Side-chain substitutions in a nanobody directed at thioredoxin

The target is a bacterial thioredoxin: MSVHETSDATFEQDTATGVALIDFWATWCGPCRMQSPVVEALDQEMGEQVGFHKLDVDANPNVAEQFQIMSIPTLMITKDGQVVDQLIGYHSKEQVAQLLKQYL

The starting nanobody, numbered sequentially along its chain, is: QVKLEESGGGLVQAGRSLRLSCAASEHLDSFYAMGWFRQAPGKERESVAVIYMKGGRTSYADSVKGRFTISRDNAKKTLYLQMNSLKPEDTAVYYCAALVKSRGVELSWGQGTQVTVSS

Predicted starting complex, target first:
Amino acid sequence: MSVHETSDATFEQDTATGVALIDFWATWCGPCRMQSPVVEALDQEMGEQVGFHKLDVDANPNVAEQFQIMSIPTLMITKDGQVVDQLIGYHSKEQVAQLLKQYL
Amino acid sequence: QVKLEESGGGLVQAGRSLRLSCAASEHLDSFYAMGWFRQAPGKERESVAVIYMKGGRTSYADSVKGRFTISRDNAKKTLYLQMNSLKPEDTAVYYCAALVKSRGVELSWGQGTQVTVSS
Repeated sequence: MSVHETSDATFEQDTATGVALIDFWATWCGPCRMQSPVVEALDQEMGEQVGFHKLDVDANPNVAEQFQIMSIPTLMITKDGQVVDQLIGYHSKEQVAQLLKQYL
Repeated sequence: QVKLEESGGGLVQAGRSLRLSCAASEHLDSFYAMGWFRQAPGKERESVAVIYMKGGRTSYADSVKGRFTISRDNAKKTLYLQMNSLKPEDTAVYYCAALVKSRGVELSWGQGTQVTVSS
């Protein structure tokens, strides 16, 4: 299954419990297209341990603004609703997996 | 290449105000967002204020909320930071940054302007 979308309306409940990763992206962002397959692969491997989501910053400006997201792609990691990390720019599957395990 | 040039920094007494300017080499509407960042000695660079070009919405760090105001003048291709009620802990190099919509990832940065707030 694809990485689930989150939104301004559902973000709080999507990240309320457990470890989540949010992929902030936009259609005009070329490098975001390189990041998306990485997040999909992580979802296949770790999706039972980590909630993987994506958020379109043009369609959902409020979450992006709340967390002052200025550069994309950005991967934001939350634990029980609290931001614990952010990765700005492209990151490999191995880099992201290693980081996520620190919060499990 | 987008060029950003900050000005308006200096030495100021606590409680006073400064206004920073950032002149851009391109129309501001070519950016997704622009912002001000600061870096104090021995600390990492931190976000201070961001303005999103579509809609003009703004976001601020908690430490400056209510004291600092980010704004822009599209005709002059200039971003501003009005800094009121300055505190010694606001002492830092202030950087202007922007994200060009066509590329994504990397922010374009200015060279920085020093703000020093004496008690």

All structures and binding effects here are computed estimates that await experimental confirmation.

The first variant combines Ala33Leu in the nanobody's CDR1 with Gly104Pro in CDR3. Ala33 rests against target Met70, while Gly104 only grazes target Trp28, Cys29 and Ile72. When both are introduced, predicted binding improves, and the variant becomes the incumbent, the best design so far. Leu33 keeps the Met70 contact. Pro104 packs against target Trp28, Cys29, Pro31 and Ile72 and forms a backbone hydrogen bond with Ile72. Elsewhere, nanobody Ser59 gains a hydrogen bond to target Glu65 and Leu99 reaches Met70, while Tyr32 and Val50 leave Met70 and Tyr52 loses its hydrogen bond to the target's Ile69 backbone. Proline plausibly stiffens the loop and covers a nonpolar patch, but either substitution could be responsible.

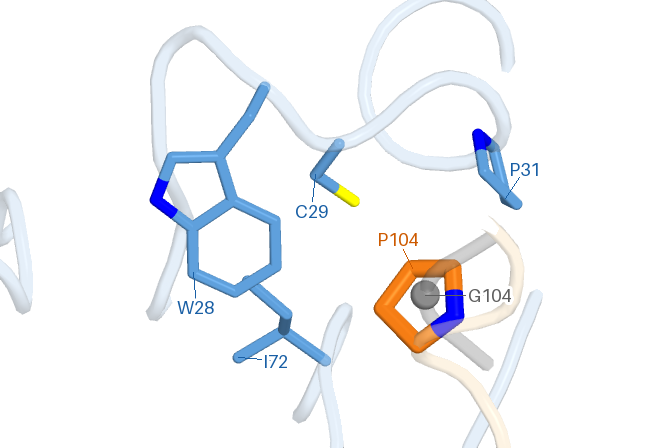
Gly104Pro beside target Trp28, Cys29, Pro31 and Ile72, with the old side chain gray, the new one orange and the target blue. Throughout, dashed lines are the polar contacts of just the one model drawn; only those that persist from model to model count as bonds in the text.

Lys101Ile replaces a CDR3 lysine that lies against target Trp28. In silico, affinity falls far below the incumbent's, and no reliable binding arrangement emerges. A short, branched side chain may be unable to follow the indole ring as lysine's flexible chain can.

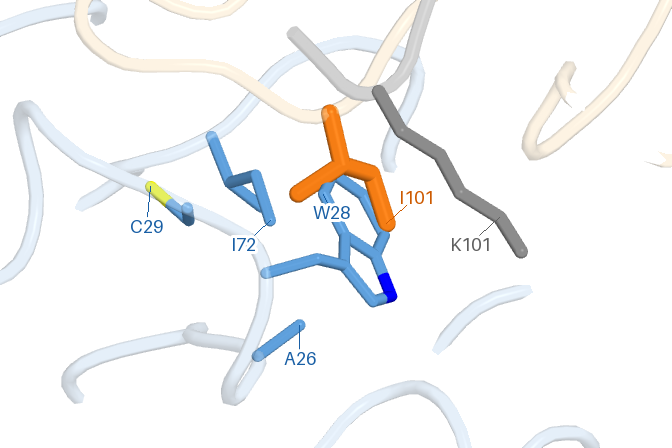
Lys101Ile overlaid on the earlier pose, near target Trp28, Cys29 and Ile72.

Lys101Arg alters the same Trp28 contact while keeping the positive charge. Against the target, this variant is predicted to perform far worse than the incumbent, with its placement uncertain. Charge alone evidently does not suffice, and both results suggest that lysine's slender shape matters.

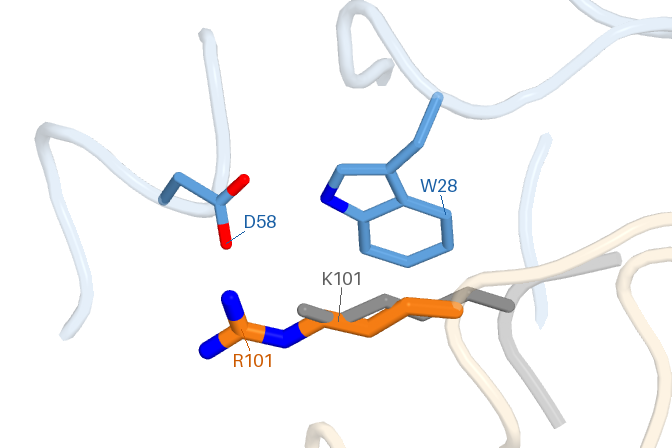
Lys101Arg with target Trp28 and Asp58.

Leu33Arg changes a residue touching target Met70, and the accompanying Val105Ile changes a CDR3 residue that contacts target Pro31 and hydrogen-bonds through backbone to Ser71. In this variant, the modelled interaction is greatly weakened, leaving no dependable pose. A charge beside methionine could be costly, as could extra bulk at 105, but the effects cannot be separated.

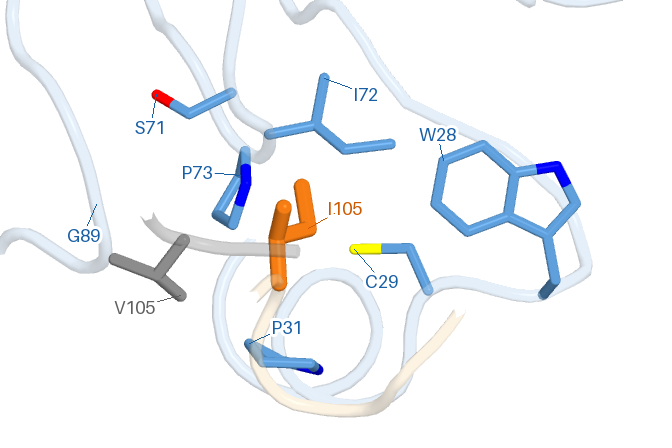
Val105Ile overlaid on the earlier pose, near target Pro31, Ser71 and Ile72.

Tyr52Phe removes the hydroxyl from a CDR2 ring that leans on target Glu65. Under this substitution, predicted affinity drops steeply, and the complex is poorly defined. The hydroxyl may suit these polar surroundings, although it makes no hydrogen bond to the target in the incumbent, so the contacts leave the loss unexplained.

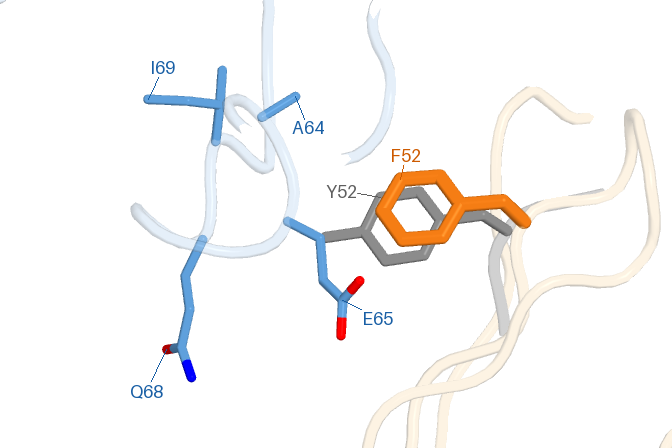
Tyr52Phe with target Ala64, Glu65, Gln68 and Ile69.

Tyr32His and Leu33Phe alter adjacent CDR1 residues, the former touching target Trp28 and Val57, the latter Met70. If we introduce both, we see much looser computed binding and no settled orientation. Histidine offers less nonpolar surface, and phenylalanine may crowd the methionine; either could account for the decline.

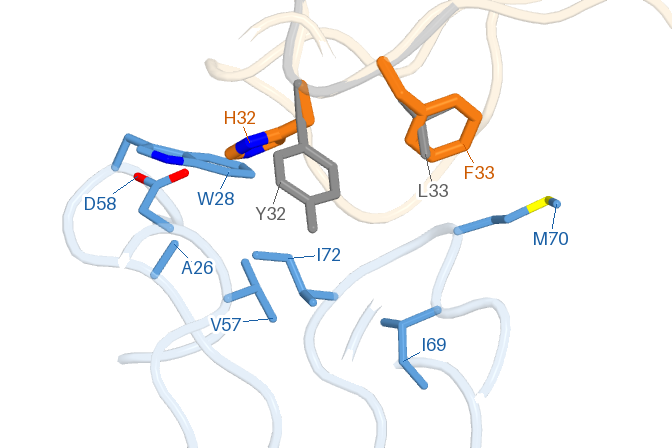
Tyr32His and Leu33Phe overlaid on the earlier pose, near target Trp28, Val57 and Met70.

Ser59Gln lengthens the CDR2 residue hydrogen-bonded to target Glu65, while Pro104Val removes the ring nestled against target Trp28, Cys29, Pro31 and Ile72. When the pair is introduced, predicted binding declines sharply, and the nanobody cannot be placed with assurance. Glutamine may overshoot its partner, or valine may relax the loop's shape.

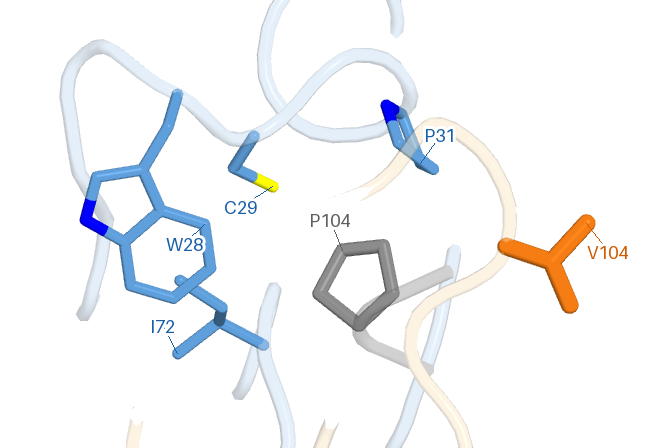
Pro104Val overlaid on the earlier pose, near target Trp28, Cys29, Pro31 and Ile72.

Tyr52Phe, at the contact with target Glu65, returns alongside Leu99Phe, at a CDR3 position touching target Met70 and Ser71. In silico, affinity is far lower than the incumbent's, without a trustworthy pose. Since Tyr52Phe alone has this effect, the variant shows only that Leu99Phe does not rescue it.

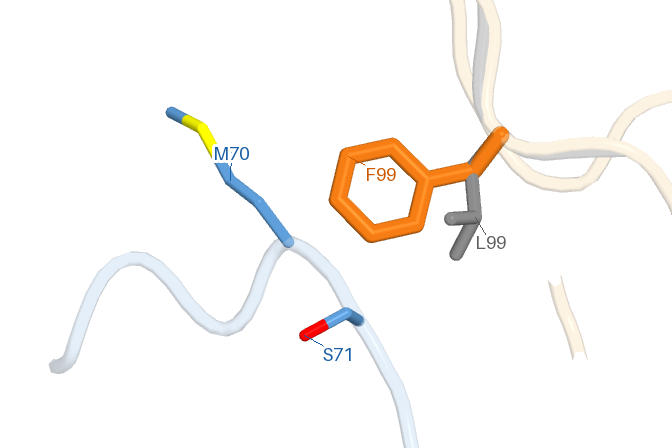
Leu99Phe overlaid on the earlier pose, near target Met70 and Ser71.

Arg103Tyr replaces a CDR3 residue that has no persistent contact with the target. This variant is predicted to perform much worse than the incumbent, and its binding mode is unresolved. The contacts offer no explanation, though an indirect effect on the loop is possible.

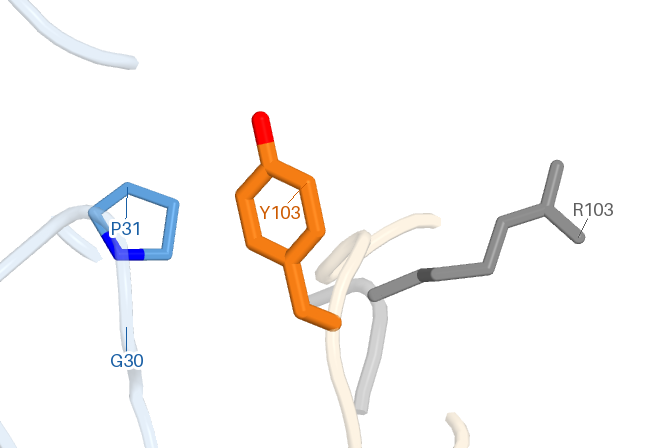
Arg103Tyr with target Gly30 and Pro31.

Val100Asp puts an acidic group at another CDR3 position lacking steady target contact. In this variant, the modelled interaction is strengthened, and it becomes the incumbent. Asp100 likewise stays clear of the target, so any benefit is presumably indirect, perhaps through loop conformation or overall charge.

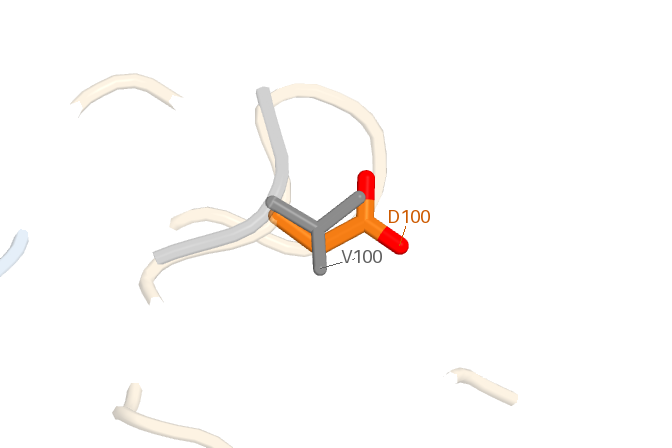
Val100Asp, with no target residue close enough to draw.

Tyr32Lys removes the ring lying on target Trp28 and Val57, and its partner Val50Ile enlarges a CDR2 residue that touches target Met70 in this incumbent. Under the pair, predicted affinity moves far downward, and no clear pose remains. Lost aromatic packing and crowding at the methionine are both plausible causes.

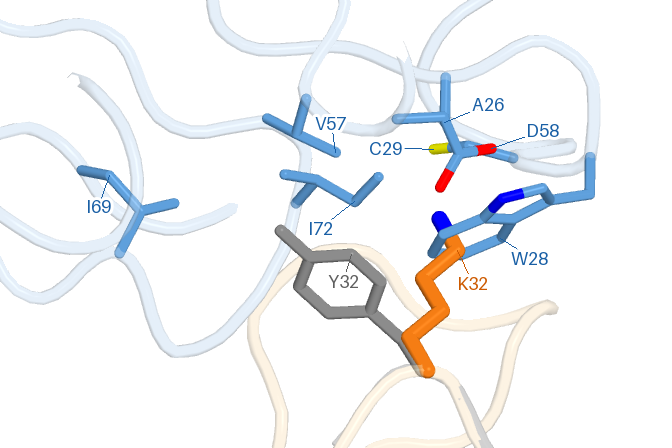
Tyr32Lys overlaid on the earlier pose, near target Trp28, Val57 and Asp58.

Gly56Asp in CDR2 is paired with Arg103Tyr in CDR3, neither original residue holding a steady contact with the target. If we introduce both, we see tighter predicted binding, and this variant takes over as incumbent. Neither new side chain engages the target, but nanobody Tyr32 and Arg57 gain hydrogen bonds to the backbone of target Val57 and Pro61, respectively, suggesting a subtle reseating. Arg103Tyr fares badly on its own in the earlier incumbent, so its effect appears to depend on context, whether Asp56, Asp100 or both.

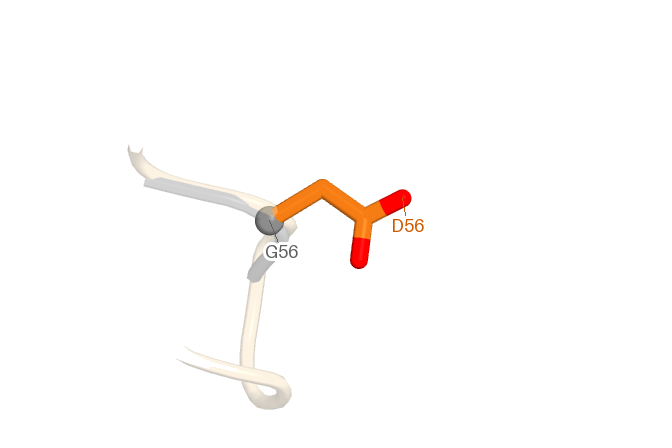
Gly56Asp, with no target residue near enough to show.

Tyr32Arg and Tyr52Arg replace two rings, one touching target Trp28 and Val57 and bonded to the latter's backbone, the other resting on target Glu65. When they are introduced, computed binding deteriorates greatly, and the docking becomes uncertain. Although arginine could in principle pair with target Asp58 or Glu65, charge apparently cannot make up for losing both rings.

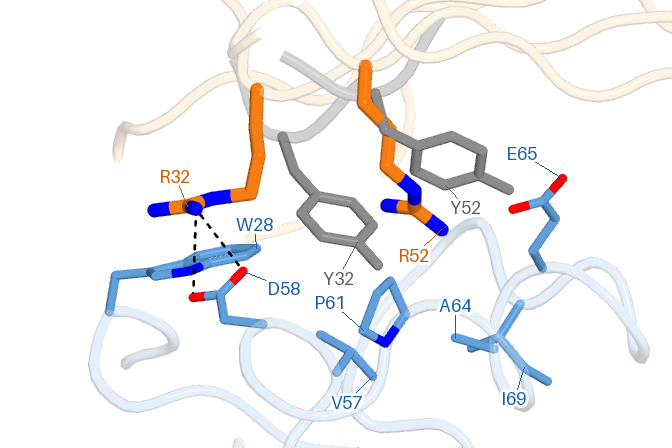
Tyr32Arg and Tyr52Arg with target Trp28, Val57, Asp58 and Glu65.

Thr58Tyr enlarges a CDR2 residue that merely brushes target Glu65, and Leu99Phe again changes the contact with target Met70 and Ser71. In silico, affinity sinks well below the incumbent's, with no convincing arrangement. Both variants containing Phe99 suffer, consistent with limited room near Met70, but neither isolates it.

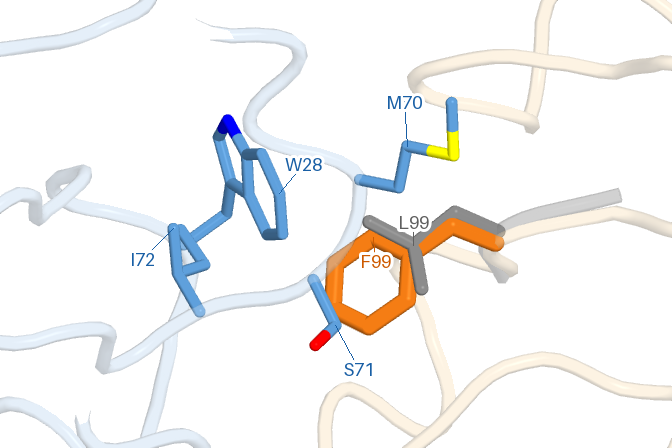
Leu99Phe with target Trp28, Met70, Ser71 and Ile72.

Pro104Ile alone replaces the ring that meets target Trp28, Cys29, Pro31 and Ile72. Against the target, this variant is expected to perform far worse than the incumbent, and its position is indeterminate. Together with the valine variant, this suggests that hydrophobicity is insufficient, and that proline's compact ring and constrained backbone matter.

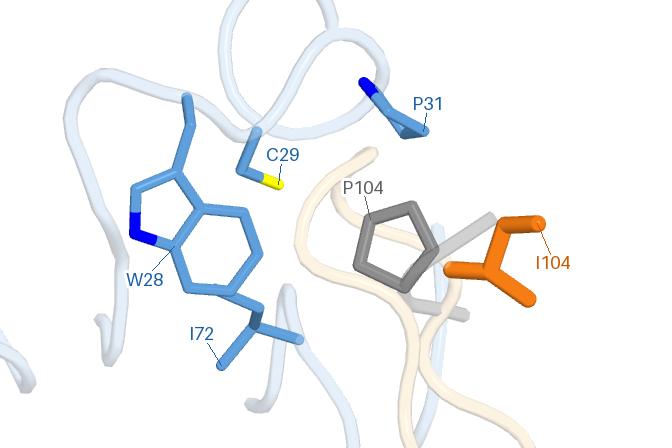
Pro104Ile overlaid on the earlier pose, near target Trp28, Cys29, Pro31 and Ile72.

Tyr32Trp enlarges the ring at target Trp28 and Val57, while Val105Gly strips the side chain from the residue hydrogen-bonded through backbone to target Ser71. In this variant, the predicted interaction is severely weakened, and no credible pose is found. Tryptophan lacks tyrosine's hydroxyl and glycine may loosen the loop, though neither is tested alone.

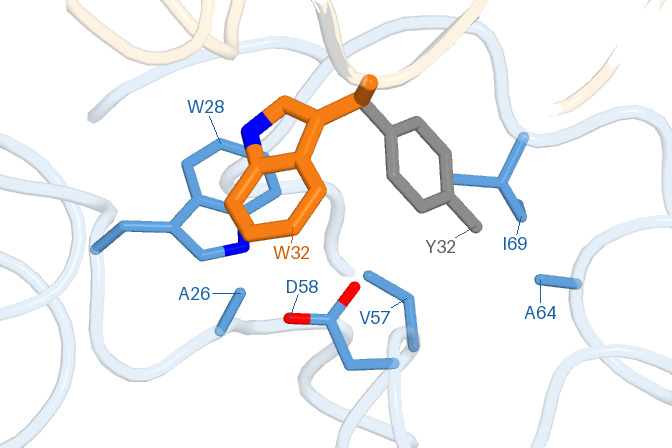
Tyr32Trp overlaid on the earlier pose, near target Trp28, Val57 and Asp58.

The best design overall carries Ala33Leu, Gly56Asp, Val100Asp, Arg103Tyr and Gly104Pro. It is predicted to bind far better than the starting nanobody, with a confidently modelled interface.

Its sequence is: QVKLEESGGGLVQAGRSLRLSCAASEHLDSFYLMGWFRQAPGKERESVAVIYMKGDRTSYADSVKGRFTISRDNAKKTLYLQMNSLKPEDTAVYYCAALDKSYPVELSWGQGTQVTVSS

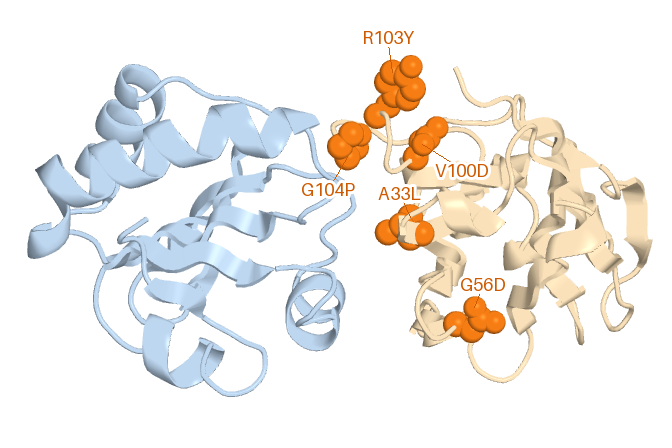
The final complex, with the target pale blue, the nanobody pale orange and the substituted side chains as orange spheres.

For this target, the predictions favor close nonpolar packing around its Trp28 and Met70, bordered by polar contacts. Nanobody Tyr32, Lys101 and Pro104 surround Trp28 with an aromatic ring, a slender chain and a rigid turn. Leu33, Leu99 and Leu107 supply aliphatic cover for Met70, while Pro104 and Val105 make backbone hydrogen bonds to target Ile72 and Ser71. Target Glu65 takes a ring from Tyr52, a salt bridge from Arg57 and a hydrogen bond from the small Ser59, with Arg57 also bonding to target Pro61 and Asn62.

The predictions most clearly disfavor replacing nanobody Tyr52, Lys101 or Pro104, even with similar residues. Replacing Tyr32 or Val105, or adding bulk or charge beside target Met70, also looks unfavorable, though that evidence comes from paired substitutions. Positions 56, 100 and 103, outside the direct contacts, offer room for predicted gains, with aspartate at the first two and tyrosine at 103 favored only in their company.